# Nanobody mutations against a bacterial toxin

A serine in one strand of the target, a bacterial toxin, stood out at this site: beside a cluster of hydrophobic side chains, it offered both its hydroxyl and its backbone to the starting nanobody for hydrogen bonding. All structures and binding outcomes described here were computed predictions, and none was measured in an experiment.

Target sequence: MIVWDEKKNIKLKLERNISFETVSDIILNKQYLDILDNPSRADQNLFVIEVNKYIYAVPFIIDKESNIVLKTIFPSRKLNKKYGGKND

Starting nanobody: QVQLQESGGGLVQAGGSLRLSCATSTHKLNLYSMAWFRQAPGKEREFVAVLLHGSGKTDYANSVKNRFTISRDNAKNTVYLQMNSLKPEDTAVYYCAAVPLGGLSSRPSDYDNWGQGTQVTVSS

Here is the predicted structure of the unmutated complex.
Amino acid sequence: MIVWDEKKNIKLKLERNISFETVSDIILNKQYLDILDNPSRADQNLFVIEVNKYIYAVPFIIDKESNIVLKTIFPSRKLNKKYGGKND
Amino acid sequence: QVQLQESGGGLVQAGGSLRLSCATSTHKLNLYSMAWFRQAPGKEREFVAVLLHGSGKTDYANSVKNRFTISRDNAKNTVYLQMNSLKPEDTAVYYCAAVPLGGLSSRPSDYDNWGQGTQVTVSS
Repeated sequence: MIVWDEKKNIKLKLERNISFETVSDIILNKQYLDILDNPSRADQNLFVIEVNKYIYAVPFIIDKESNIVLKTIFPSRKLNKKYGGKND
Repeated sequence: QVQLQESGGGLVQAGGSLRLSCATSTHKLNLYSMAWFRQAPGKEREFVAVLLHGSGKTDYANSVKNRFTISRDNAKNTVYLQMNSLKPEDTAVYYCAAVPLGGLSSRPSDYDNWGQGTQVTVSS
């Protein structure tokens, strides 16, 4: 199961116009580009996803019940250079 | 992409035991659901056992329940299949398969990465 903090989700929708629901659909359909180590948080990994021509990192953990717990969604210039191209 | 290499196959008499190993190239084995499949000549690839990412919950084909055990050693980045009470019907090429964050799936199409296989032959 994929889970998240709904208070964080509301903030992401308001501030960044992106949601955990969108990310969840991408993950469930195996449409993520990669899974990486999180260089800032050794206990976390990152999904690399593309939404609306831009590349985002999605930190996550796996909990004791094997749920994927999404933490946040942020755009990444570094990952955009590596995985992205302009979708022109 | 994770690379998988099976070993431990061979010839064994009925009633005997073997332990297969699947060495993986990842240091994050707990992110993967891992499975064993087997294929006998002229037959389709058959599910044997699966180990879930994270918790390591397991499931087995009915034909191998209580005889085979799948396990994981995260420190060695290796998955095992302990096969006891072997029968001639267990003769097959055994394949290790992996998928990131998968379920307890018995379908080969749900797995992204496969090893080359190891032959197990059980004589009567």

Numbering runs sequentially along each chain and follows no antibody scheme. In the binder's CDR1, Lys28 formed a salt bridge with target Asp37, and Leu31 lay against target Ile62. In CDR2, Leu52, His53 and Ser55 gathered around that serine, target Ser66. In CDR3, Leu101 met target Phe47, Phe60, Ile62 and Ile68, and the backbone of Asp110 hydrogen-bonded to target Lys30. Each design was made from, and compared with, the best one so far, called the template.

## Leu52Val

Binder Leu52, in CDR2, rested against target Ser66. Valine was tried in its place, and predicted binding dropped. The design had no reliable bound structure, so its contacts could not be read. The shorter, beta-branched side chain may have fallen short of the serine. Leucine stayed.

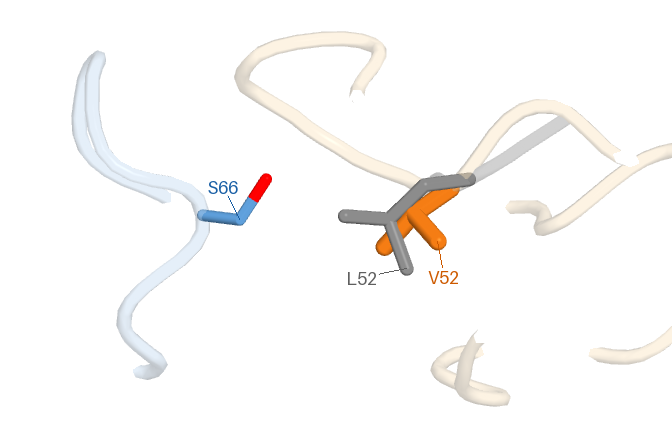
Leu52Val beside target Ser66, with the old side chain in gray, the new one in orange and the target in blue. Throughout, dashed lines are the polar contacts of just the one model drawn; only those that persist from model to model count as bonds in the text.

## Lys28Met

Binder Lys28, in CDR1, paired its charge with target Asp37. When methionine was introduced, the modelled complex was tighter, and this design became the template.

Met28 only grazed target Ile35, Leu36, Asp37 and Asn45, but its neighbours shifted. Binder His27 now lay against target Asp37 and hydrogen-bonded to it, and binder Leu31 reached target Phe60. Binder Leu101 lost its contact with that phenylalanine, and binder Asp110 lost its backbone bond to target Lys30. The gain may have come from a better seating of CDR1 that outweighed the lost salt bridge.

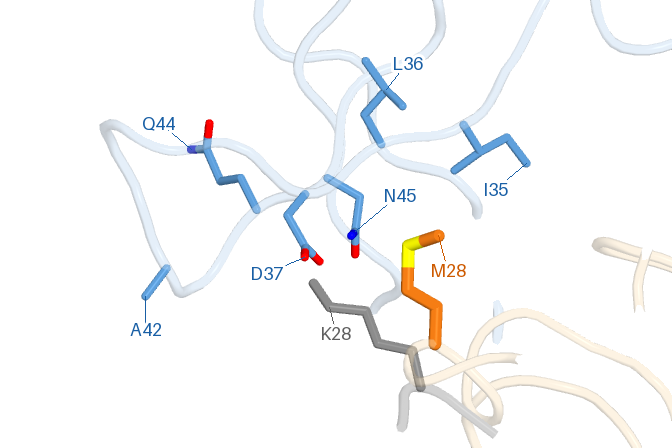
Lys28Met with target Ile35, Leu36, Asp37 and Asn45.

## His53Tyr

In the template, binder His53 of CDR2 touched target Ser66 and bonded to it through its own backbone. Changing it to tyrosine helped predicted binding greatly. Tyr53 kept those contacts, pressed against target Ile62 and hydrogen-bonded to the backbone of target Ser66. The larger ring probably linked the serine to the hydrophobic cluster more securely. The template now carried Lys28Met+His53Tyr.

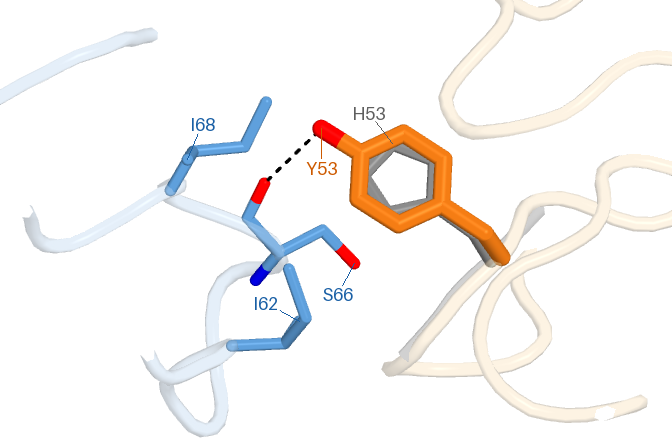
His53Tyr with target Ile62, Ser66 and Ile68.

## Asp112Trp

Binder Asp112, in CDR3, formed a salt bridge with target Lys30 in the template. Tryptophan was tried, and computed binding fell steeply. No dependable placement of the nanobody emerged. Losing the charge pair and having to fit a bulky ring could both have contributed. Aspartate was retained.

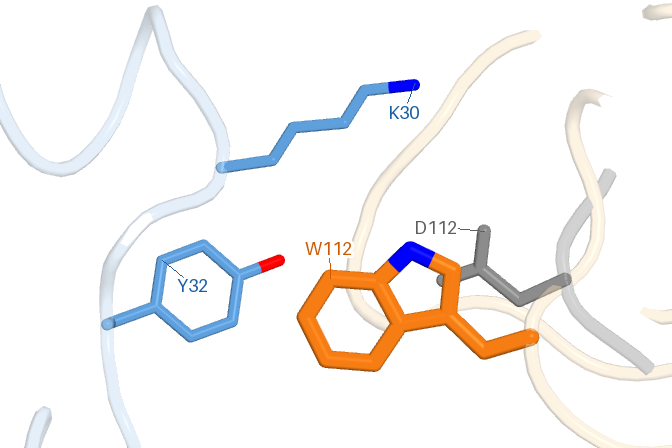
Asp112Trp with target Lys30 and Tyr32.

## Leu101Ser

Binder Leu101, in CDR3, sat against target Phe47 and Ile68. When serine was introduced, the predicted complex was far weaker, and its geometry was uncertain. A small polar side chain presumably could not cover this hydrophobic surface as leucine had. The template was unchanged.

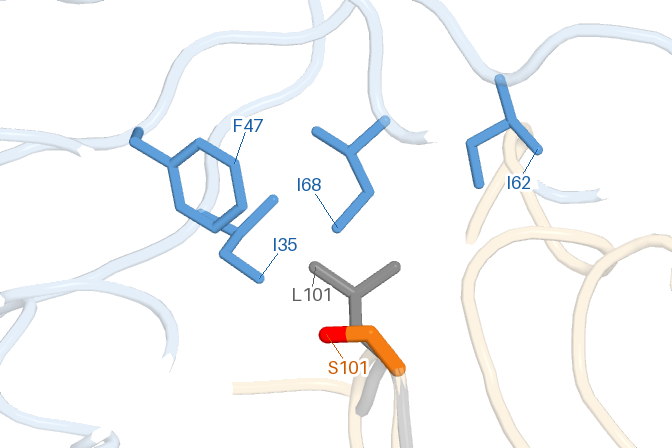
Leu101Ser with target Ile35, Phe47, Ile62 and Ile68.

## Leu52Phe

This design put phenylalanine in place of binder Leu52, which touched target Ser66. The mutation hurt predicted binding and was dropped. Phe52 still touched the serine, so the contacts did not explain the loss. Since valine had also fared worse, the position may prefer the size and shape of leucine.

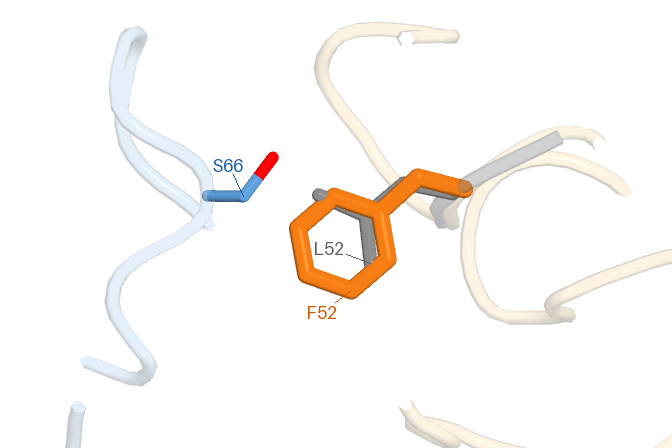
Leu52Phe with target Ser66.

## Tyr53Leu

Binder Tyr53 lay across target Ile62 and Ser66 and hydrogen-bonded with the latter. Leucine was tried, and modelled binding dropped sharply. The design gave no trustworthy complex to inspect. Hydrophobicity alone seemed insufficient here, perhaps because leucine lacks the flat ring and hydroxyl of tyrosine, which was kept.

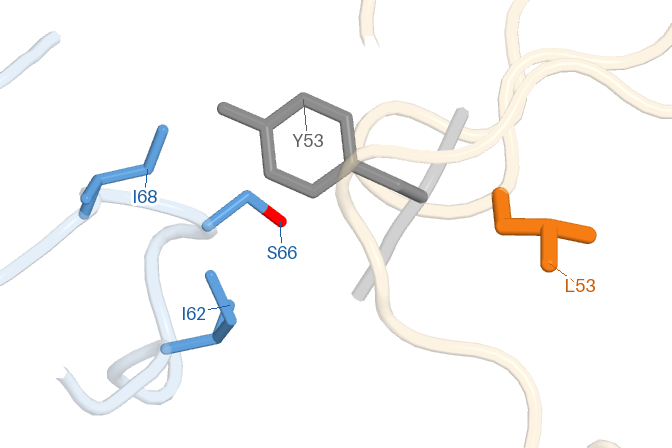
Tyr53Leu with target Ile62, Ser66 and Ile68.

## Asp110Glu

Binder Asp110, in CDR3, made only glancing contact with target Lys30. When glutamate was introduced, the predicted complex was about as tight as before. Glu110 was just as marginal to the lysine, so a longer side chain with the same charge apparently mattered little at this edge of the interface. The template kept aspartate.

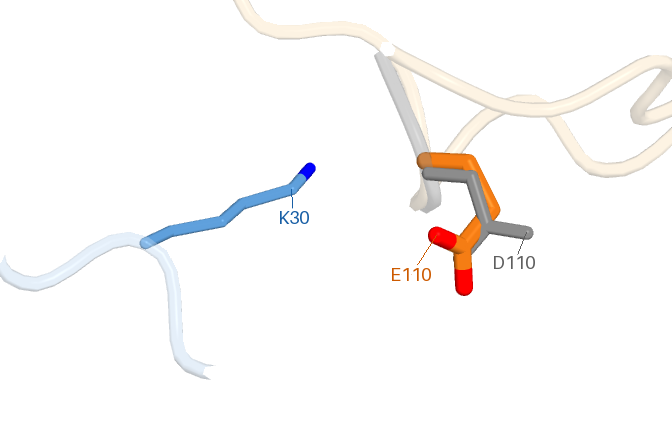
Asp110Glu with target Lys30.

## Leu101Ile

Here binder Leu101, in contact with target Phe47 and Ile68, became its isomer isoleucine. This hurt predicted binding badly, and leucine stayed.

Ile101 kept those contacts, added target Phe60 and made a backbone hydrogen bond to target Tyr32. Binder Val99 and Pro100 also came against target Lys30 and Tyr32, respectively. However, binder Tyr53 lost its packing and hydrogen bonds with target Ser66. Branching next to the backbone may have shifted the nanobody, adding CDR3 contacts at the expense of more valuable ones in CDR2.

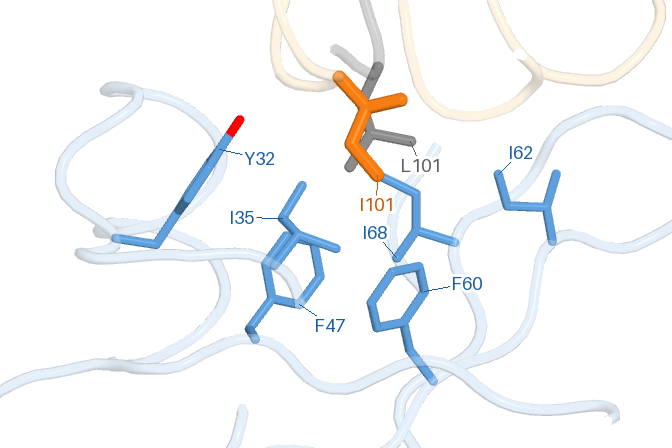
Leu101Ile with target Tyr32, Phe47, Phe60 and Ile68.

## His27Tyr

Binder His27, in CDR1, lay against target Asp37 and hydrogen-bonded to it. Tyrosine was tried, and predicted binding declined. Tyr27 made the same kinds of contact, but the salt bridge between binder Asp112 and target Lys30 disappeared. The longer side chain may have nudged the binder enough to disturb another loop. Histidine remained.

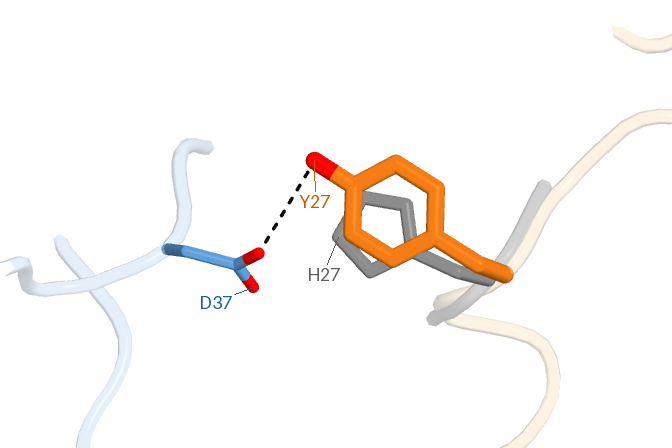
His27Tyr with target Asp37.

## Leu31His

Binder Leu31, in CDR1, nestled among target Asn45, Phe60 and Ile62. When histidine was introduced, the computed complex was much weaker and had no well-defined arrangement. Burying a polar ring in these largely nonpolar surroundings was probably costly. The mutation was discarded.

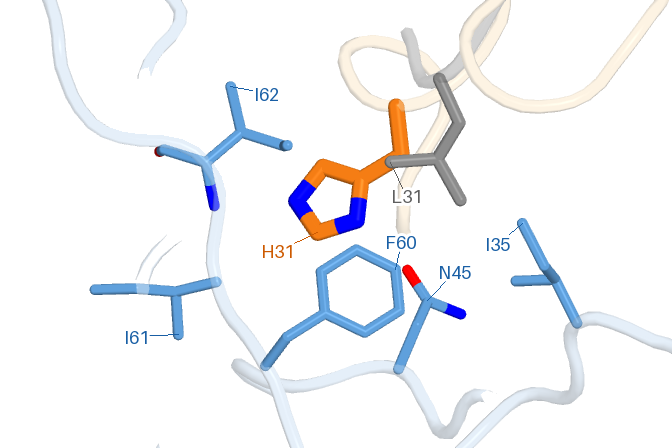
Leu31His with target Ile35, Asn45, Phe60 and Ile62.

## Tyr53Lys

Lysine replaced binder Tyr53, which spanned target Ile62 and Ser66. The change hurt predicted binding severely and left the bound position unresolved. A flexible, charged chain was likely a poor substitute for a rigid ring beside the target's isoleucine. The template kept tyrosine.

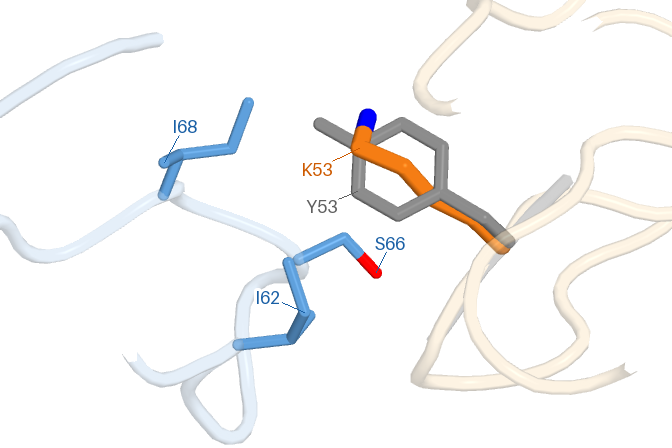
Tyr53Lys with target Ile62, Ser66 and Ile68.

## Leu101Phe

Binder Leu101 covered target Phe47 and Ile68, only part of the hydrophobic cluster. Phenylalanine was tried, and predicted binding rose. Phe101 held those contacts and extended to target Ile35, Phe60 and Ile62. Unlike isoleucine, it cost CDR2 none of its hold on target Ser66. The broad ring seemed to fill out the patch without unseating the rest of the binder. The template became Lys28Met+His53Tyr+Leu101Phe.

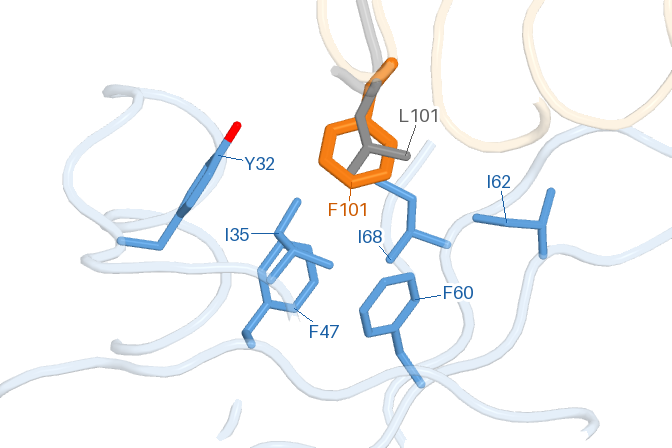
Leu101Phe with target Ile35, Phe47, Phe60, Ile62 and Ile68.

## Tyr53Met

In the new template, binder Tyr53 still touched target Ile62 and Ser66 and hydrogen-bonded with the serine. When methionine was introduced, the modelled complex was far weaker, with no reliable binding geometry. Together with leucine and lysine, this suggested that a nonaromatic chain could not do the work of the ring. Tyrosine was retained.

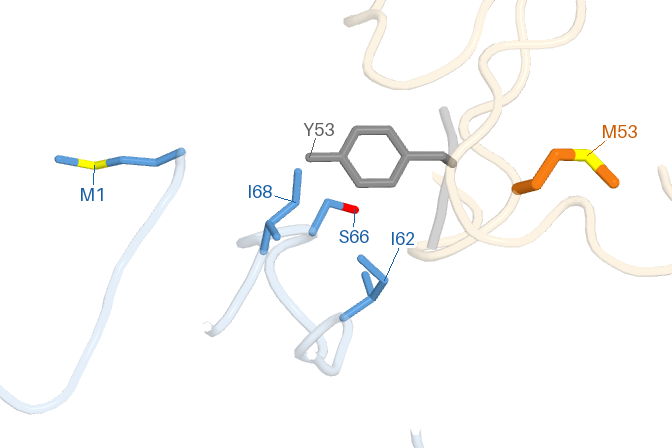
Tyr53Met overlaid on the template's pose, with target Met1, Ile62, Ser66 and Ile68.

## Pro100Leu

Binder Pro100, in CDR3, brushed target Tyr32. Changing it to leucine made little difference to predicted binding. Leu100 settled against target Tyr32 and Ile35, while binder Phe101 lost touch with target Ile62. The gain and the loss may have cancelled, and proline stayed in the template.

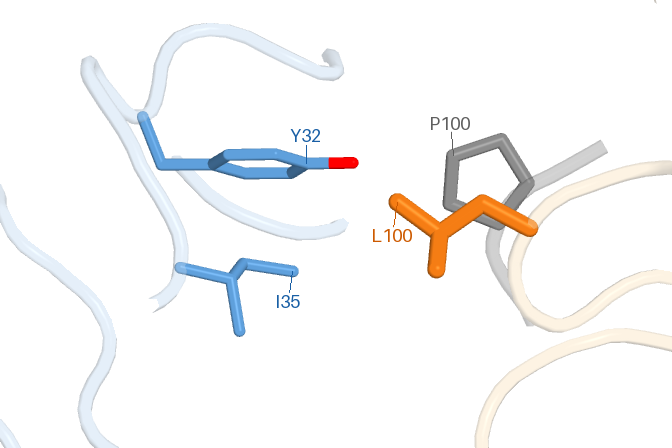
Pro100Leu with target Tyr32 and Ile35.

## Phe101Met

Binder Phe101 contacted target Ile35, Phe47, Phe60, Ile62 and Ile68. Methionine was tried, and computed binding dropped. Met101 no longer reached target Ile35, although it kept the rest. A thinner, more flexible side chain probably covered the patch less fully than the ring, which was kept.

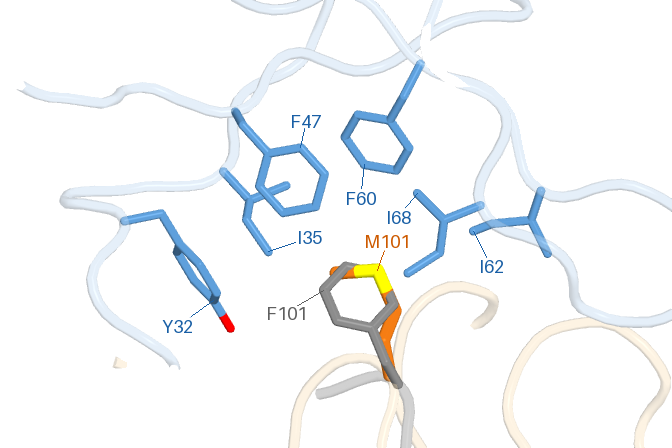
Phe101Met with target Ile35, Phe47, Phe60, Ile62 and Ile68.

## Gly54Lys

Binder Gly54, in CDR2, lay just within reach of target Ile62 and Ser66. When lysine was introduced, the predicted complex was much weaker. Lys54 leaned on target Ile62, and binder Asp112 gained packing against target Lys30. However, binder His27, Leu31 and Leu52 lost their packing against target Asp37, Ile62 and Ser66, respectively. The long side chain may have acted as a wedge, or altered a turn that needed glycine. The mutation was not kept.

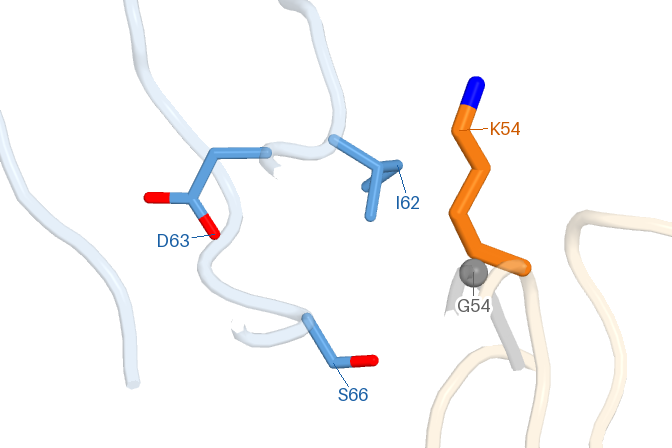
Gly54Lys with target Ile62, Asp63 and Ser66.

## Lys28Met+His53Tyr+Leu101Phe

The best design overall carried Lys28Met+His53Tyr+Leu101Phe. It was predicted to bind far better than the starting nanobody, and its interface was modelled with confidence.

Final sequence: QVQLQESGGGLVQAGGSLRLSCATSTHMLNLYSMAWFRQAPGKEREFVAVLLYGSGKTDYANSVKNRFTISRDNAKNTVYLQMNSLKPEDTAVYYCAAVPFGGLSSRPSDYDNWGQGTQVTVSS

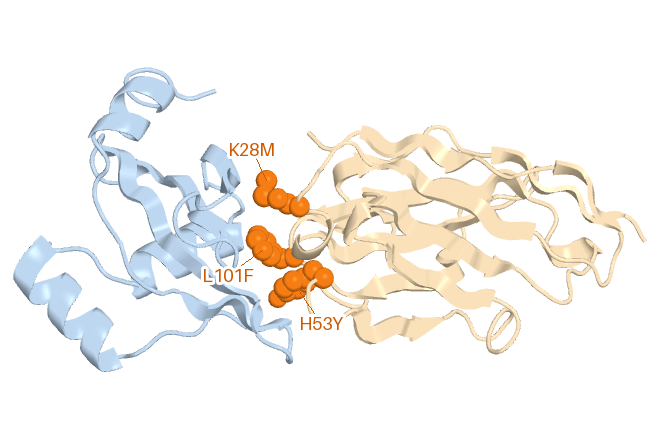
The whole final complex, with the target in pale blue, the binder in pale orange and the side chains of Lys28Met+His53Tyr+Leu101Phe as orange spheres.

The predictions favoured an interface built around aromatic anchors. At binder position 101, phenylalanine best covered the hydrophobic strand surface of target Ile35, Phe47, Phe60, Ile62 and Ile68. Leucine and methionine were less suitable, and serine and isoleucine much less so. At binder position 53, tyrosine joined target Ile62 to the hydrogen bonds around target Ser66 and far outdid histidine, leucine, lysine and methionine. Alongside it, binder Leu52 and Ser55 also held the serine, and position 54 was better left as glycine than filled with lysine.

Around that core, the predictions favoured nonpolar side chains at binder Met28, which ended up against target Ile35 and Leu36, and at binder Leu31, against target Asn45, Phe60 and Ile62. They also favoured polar partners for the target's charges: binder His27 for target Asp37, and binder Asp112 for target Lys30. The mutations tried at binder positions 100 and 110 changed little.

The predicted liabilities were polar side chains on the hydrophobic patch, a bulky ring in place of the acid at binder position 112, and a smaller or larger side chain at binder position 52. New local contacts did not pay when they came with a loss of CDR2's packing or hydrogen bonds at target Ser66.